# Nanobody variants against a Hyphomicrobiales nitrate reductase

The target is nitrate reductase from Hyphomicrobiales, possibly a single domain of it: MALFGKLFGKKPQRDEVALANIRQWVATALGDSAGLDLTISEIECPDPSCPGLETFILVMREGEATQAAKVRKPIAEITEADVAEAVQYL

The starting nanobody, numbered sequentially along its chain: EVQLLESGGGEVQPGGSLRLSCAASGFTFLTMQDHWYRQAPGKQREWVSTIDIDGDTTYASSVKGRFTISRDNAKNTLYLQMSSLRAEDTAVYYCAKRVADYLNGDIMKYWGQGTLVTVKP

Co-folded model of the target and the binder:
Amino acid sequence: MALFGKLFGKKPQRDEVALANIRQWVATALGDSAGLDLTISEIECPDPSCPGLETFILVMREGEATQAAKVRKPIAEITEADVAEAVQYL
Amino acid sequence: EVQLLESGGGEVQPGGSLRLSCAASGFTFLTMQDHWYRQAPGKQREWVSTIDIDGDTTYASSVKGRFTISRDNAKNTLYLQMSSLRAEDTAVYYCAKRVADYLNGDIMKYWGQGTLVTVKP
Repeated sequence: MALFGKLFGKKPQRDEVALANIRQWVATALGDSAGLDLTISEIECPDPSCPGLETFILVMREGEATQAAKVRKPIAEITEADVAEAVQYL
Repeated sequence: EVQLLESGGGEVQPGGSLRLSCAASGFTFLTMQDHWYRQAPGKQREWVSTIDIDGDTTYASSVKGRFTISRDNAKNTLYLQMSSLRAEDTAVYYCAKRVADYLNGDIMKYWGQGTLVTVKP
């Protein structure tokens, strides 16, 4: 179970089921998830003509530098295929 | 802490070109996004361009086709190549960097001090 500390308590826009799915899909795509820590953040698109959110998946492993992948969708719209594509080179 | 320093601003005639640079220095971080913004006298700051972690680029419609964002990760330097400059491009140009801390994943955004571009008839 994961909580978004920076989004906690102020933005009821998060679907806890969707976040749990993304965490599971990342673990599946990367194989064994032992020692894997994830931060999943929605960030507003800076382009005013792109009125949406983009999701960054930060992957932290013990003893390794943090890696990141991007999905050009808000958390609630992300699919398993989106996650697999985003993390394939991590 | 990350420090950003813009350079390359100056005066140019309409139709001319300039290349802006933004040198980044500081402690270890993961760059998620690099941006250019600009602020004309008496106006609100506006977004110009972004290059993200995947290398994808986006542009404000007012500059698309004329400006090109790029970066050199080995030099920790962001660039904005500006061509076909017009009077309305006159502004202070700022770079901004959104980063994640390598150790704890905290997300932070840093701004440079700006460099002035003046397009004079």

Every structure and outcome here comes from computational prediction, and none has been confirmed by experiment.

## The three binding loops

With glutamate in place of the binder's Asp106, predicted binding to the target is preserved. Neither side chain at this CDR3 position keeps a steady contact, so the extra length seems to have nothing to act on. Asp106 stays.

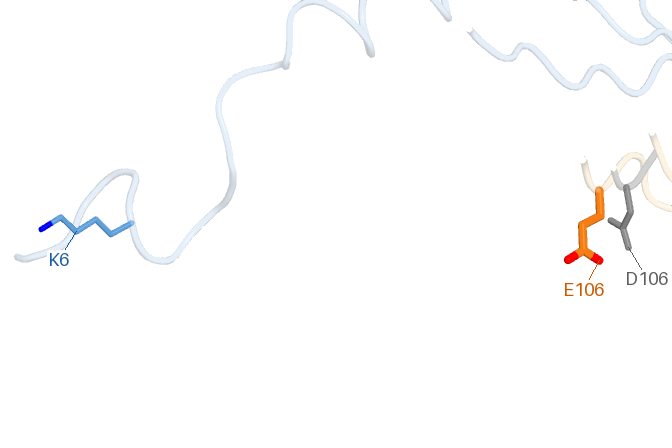
Glutamate in place of Asp106, with the old side chain gray, the new one orange and target Lys6 blue. Each close-up shows one of several predicted models, with close polar atoms joined by dashes; the discussion ignores those that don't recur across predictions.

For the variant with leucine in place of Asp52 and phenylalanine in place of Tyr102, the interface is predicted to bind worse. In CDR2, Asp52 forms a salt bridge with target Lys70 near the like-charged Glu54, while Tyr102 in CDR3 rests on target Thr66. The variant removes a charge and a hydroxyl, but it cannot be placed reliably on the target, and neither substitution can be blamed alone. Both are dropped.

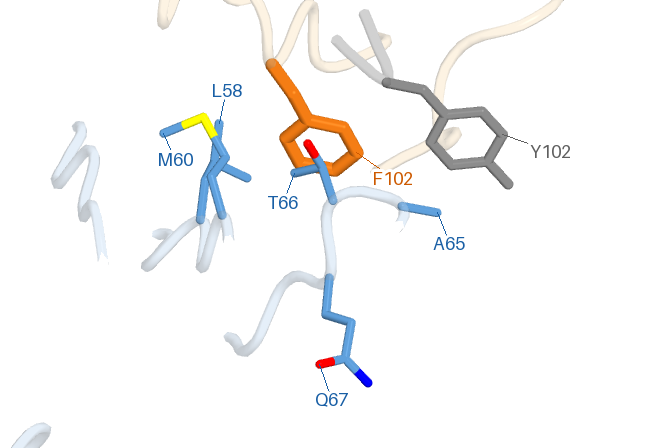
Phenylalanine in place of Tyr102, laid onto the earlier pose, with target Leu58, Met60 and Thr66.

With phenylalanine in place of Leu30, the modelled grip neither tightens nor loosens. The CDR1 leucine only grazes the target, whereas the ring lies against target Leu58, Thr66 and Ala68. Binder Ala100 meanwhile leaves Leu58, so packing may simply be redistributed. Leu30 stays.

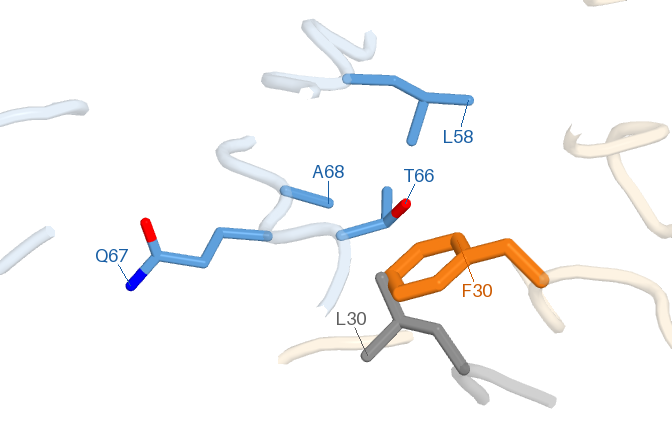
Phenylalanine in place of Leu30, with target Leu58, Thr66, Gln67 and Ala68.

The way I see it, tyrosine in place of Ile53 is a non-event for predicted binding. The CDR2 isoleucine touches target Ala68, and tyrosine extends this to Ala69, but binder Tyr102 comes off target Thr66. These changes may cancel, and Ile53 is retained.

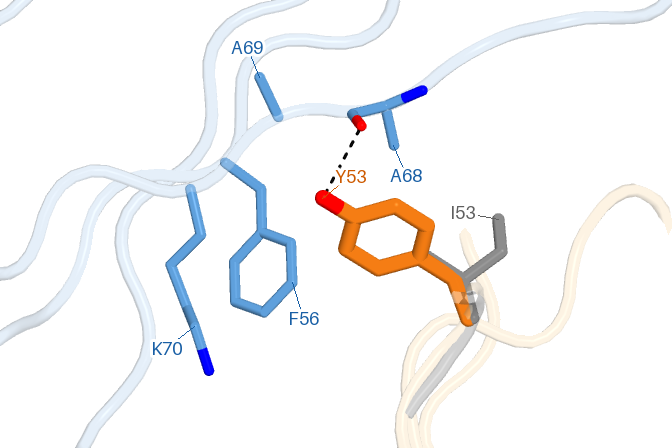
Tyrosine in place of Ile53, overlaid in the new pose, with target Phe56, Ala68, Ala69 and Lys70.

## CDR3 and the target's strands

With aspartate in place of Gly105, computed binding is preserved. Glycine brushes target Leu58, and aspartate only skims target Arg14 and Ile40, forming no salt bridge that might reward its charge. The starting design remains the best design so far.

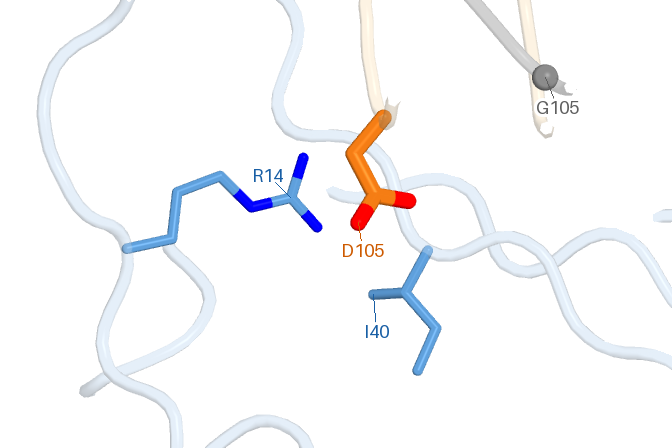
Aspartate in place of Gly105, overlaid in the new pose, with target Arg14 and Ile40.

For the variant with arginine in place of Asp106, the interface is expected to bind no differently. Neither residue has a lasting partner on the target, which probably explains why even a charge reversal is tolerated. It is not adopted.

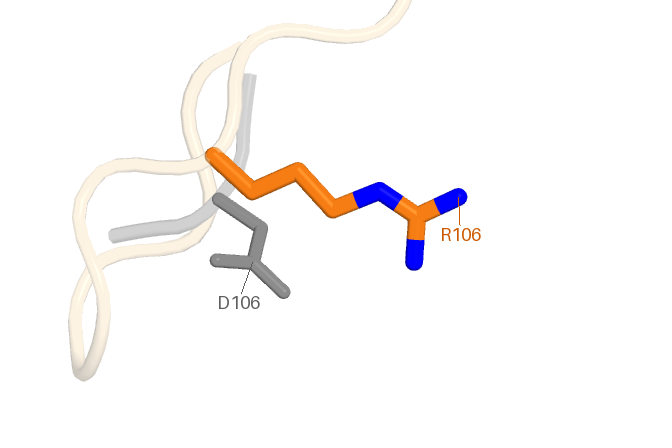
Arginine in place of Asp106, overlaid in the new pose, with no target residue near enough to draw.

With valine in place of Gly105, the predicted grip is much the same. Valine loses glycine's glancing contact with target Leu58 and finds no steady replacement. Elsewhere, binder Asp52 and Ile53 settle on target Phe56 as binder Gln33 leaves it, part of a reshuffle with no evident net benefit. Gly105 stays.

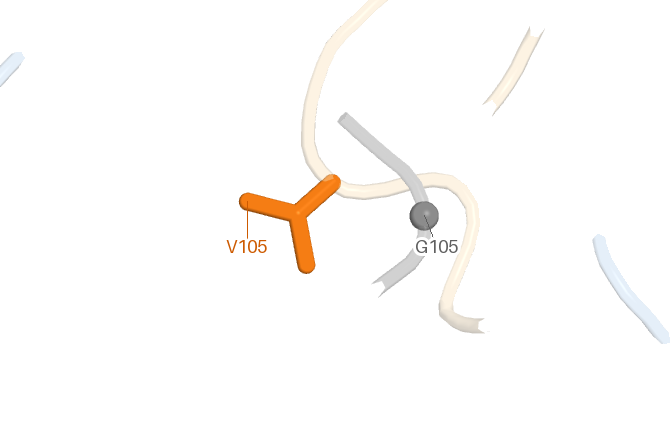
Valine in place of Gly105, overlaid in the new pose, with no target residue within drawing range.

I read threonine in place of Asp106 as neutral for predicted binding. Like aspartate, this small uncharged residue holds no stable contact, suggesting that the position contributes little in this design. The starting sequence stands.

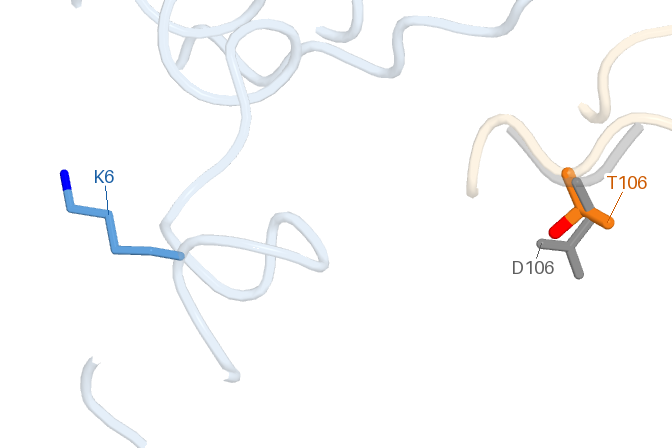
Threonine in place of Asp106, with target Lys6.

With phenylalanine in place of Arg98, predicted binding is improved. Both CDR3 residues lie against target Ile43, but an aromatic ring plausibly suits that nonpolar strand residue better than a flexible, charged chain. Binder Gln33 also gains contact with Ile43, and binder Met32 and Ile53 reach target Leu58 and Phe56 respectively, although binder Ala100 leaves Leu58. This becomes the best design so far.

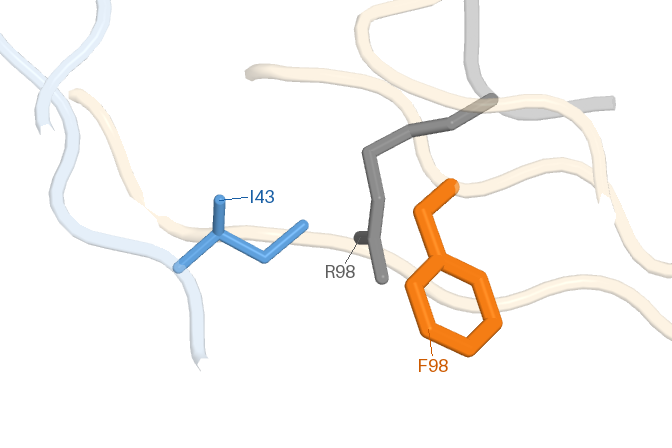
Phenylalanine in place of Arg98, with target Ile43.

For the variant with leucine in place of Met32 and isoleucine in place of Tyr102, the interface is computed to bind better. In CDR1, Met32 touches target Phe56 and Leu58, and leucine keeps only Phe56. Tyr102, by now resting on target Met60 with a backbone hydrogen bond to Thr39, gives way to an isoleucine that makes both kinds of contact with target Thr66.

Binder Ala100 and Ile107 regain target Leu58 and Ser41, while binder Asp56 loses its salt bridge to target Arg72. The branched side chains may fit this surface more neatly, but their contributions cannot be separated. Both are carried forward.

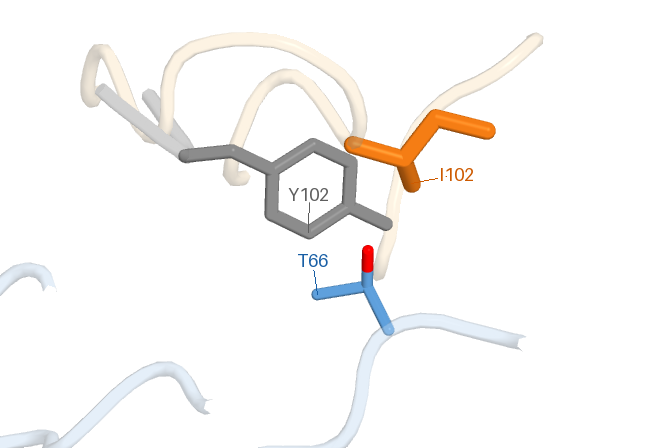
Isoleucine in place of Tyr102, overlaid in the new pose, with target Thr66.

## The CDR2 and CDR3 flanks

With arginine in place of Asp54, the modelled grip loosens. This CDR2 aspartate forms a salt bridge with target Lys70 in the best design so far, whereas arginine lies against target Tyr89. Binder Asp56 loses its own bridge to Lys70 too, suggesting that a positive charge disrupts the acidic patch facing that lysine. Asp54 is kept.

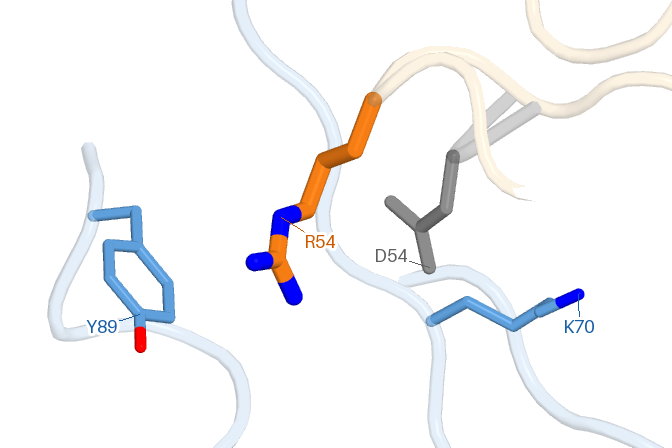
Arginine in place of Asp54, with target Lys70 and Tyr89.

To my eye, tryptophan in place of Gly105 is a loss for predicted binding. Glycine lightly touches target Thr39, Leu58 and Met60, and tryptophan, for all its size, only grazes Ile40 and Ser41. The binder shifts, and its Thr58 leaves target Asp47. Since aspartate and valine are tolerated in the starting design, the trouble may be the ring's much greater bulk. Glycine stays.

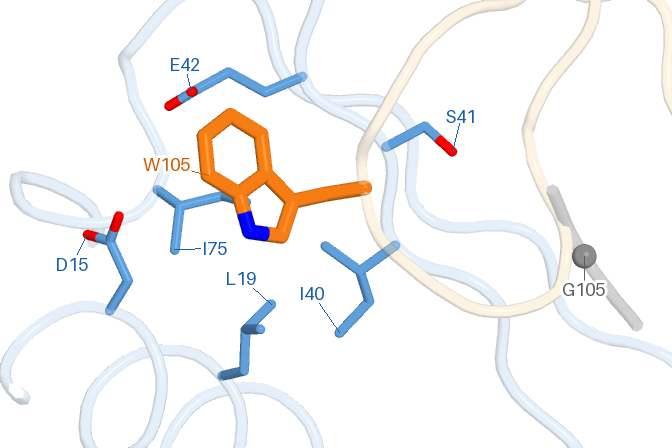
Tryptophan in place of Gly105, overlaid in the new pose, with target residues including Ile40, Ser41 and Glu42.

With aspartate in place of Asn104, expected binding is improved. The CDR3 asparagine hardly meets target Thr39 and Met60, while aspartate forms a salt bridge with target Lys11 and a backbone hydrogen bond to Arg14. The two side chains are almost the same shape, so attraction to this basic loop is the likely cause. Binder Ile102 also gains a backbone hydrogen bond to target Thr39 while giving up its packing against Thr66. Asp104 joins the best design so far.

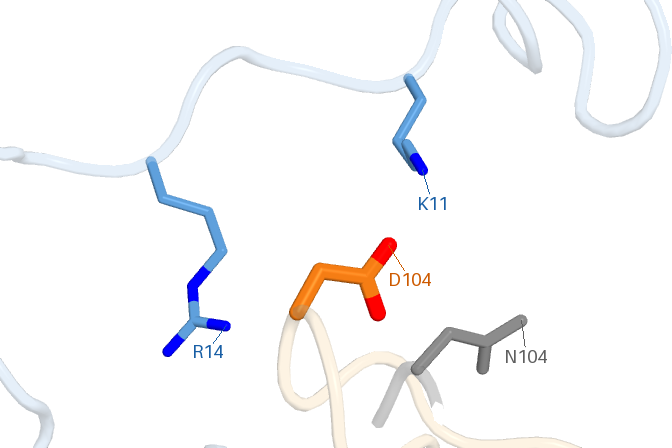
Aspartate in place of Asn104, overlaid in the new pose, with target Lys11 and Arg14.

## Around target Phe56 and Ile43

For the variant with asparagine in place of Asp52, the interface is predicted to bind no differently. Asparagine keeps the contact with target Phe56 but loses the salt bridge to Lys70. That bridge appears dispensable, perhaps because binder Asp56 also pairs with the lysine. Asp52 is retained.

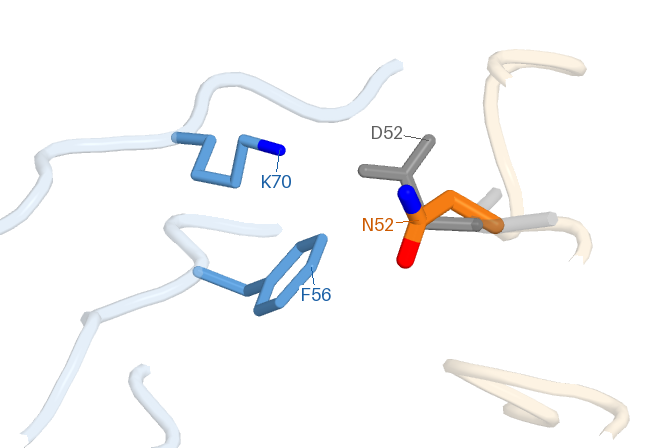
Asparagine in place of Asp52, with target Phe56 and Lys70.

With asparagine in place of Gln33, the computed grip loosens sharply. The CDR1 glutamine rests on target Ile43 while hydrogen bonding to Glu54. Asparagine, one methylene shorter, keeps the bond but lies against target Phe56 instead. The pose moves, and despite new CDR3 contacts, the bridge from binder Asp56 to target Lys70 breaks. Glutamine's reach seems necessary to serve Ile43 and Glu54 together, and it stays.

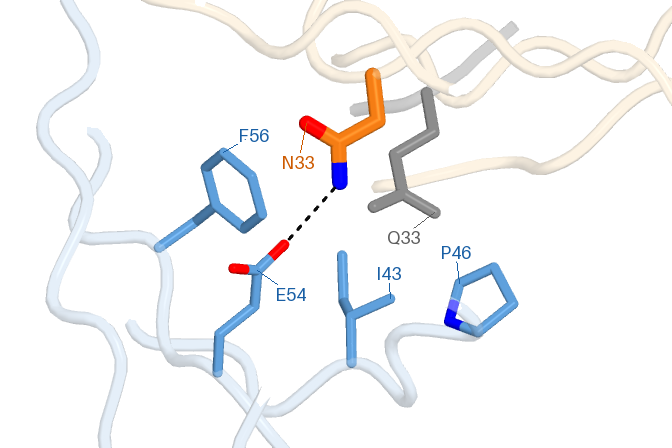
Asparagine in place of Gln33, with target Ile43, Pro46, Glu54 and Phe56.

As I see it, methionine in place of Phe98 is a large loss for predicted binding. Methionine still touches target Ile43 and adds Phe56, but binder Gln33 slips from Ile43 to Phe56, and binder Leu32 leaves target Leu58. With both arginine and methionine faring worse than phenylalanine, the rigid ring probably matters beyond mere hydrophobicity. Phe98 is kept.

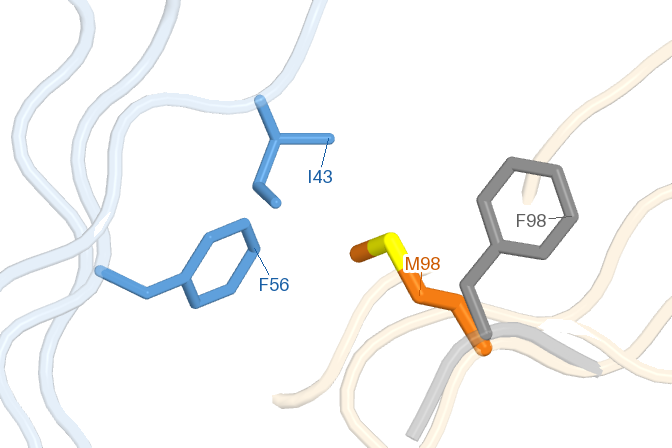
Methionine in place of Phe98, overlaid in the new pose, with target Ile43 and Phe56.

## The whole interface

The best design overall carries Leu32, Phe98, Ile102 and Asp104. It is predicted to bind far better than the start, with moderate confidence in the modelled interface.

Its sequence: EVQLLESGGGEVQPGGSLRLSCAASGFTFLTLQDHWYRQAPGKQREWVSTIDIDGDTTYASSVKGRFTISRDNAKNTLYLQMSSLRAEDTAVYYCAKFVADILDGDIMKYWGQGTLVTVKP

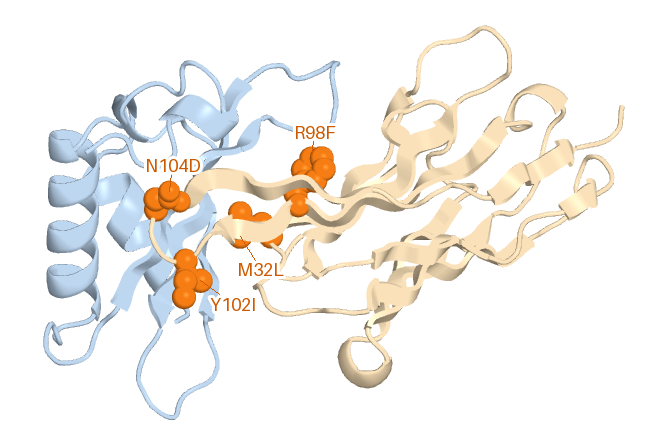
The final complex, with the target pale blue, the binder pale orange and the side chains that differ from the start as orange spheres.

The predictions favor a binder that covers the target's nonpolar strand residues Ile43, Phe56 and Leu58. That calls for an aromatic ring at binder position 98, aliphatic side chains such as Leu32 and Ile53, and a glutamine at 33 that spans target Ile43 and Glu54. Leu32 and Ile102 are supported only as a pair. Binder His35 and Trp47 cover the target's Pro46 loop, though neither is varied here.

Around this core, the predictions favor acidic binder residues, at 104 for target Lys11 and around 54 and 56 for target Lys70. Binder position 106 is tolerant in the starting design but pairs with Lys11 in the final one, so that freedom may not carry over. The substitutions to avoid are a positive charge at 54, a very bulky residue at 105, a shorter amide at 33 and a flexible chain at 98, along with the combination of Leu52 and Phe102.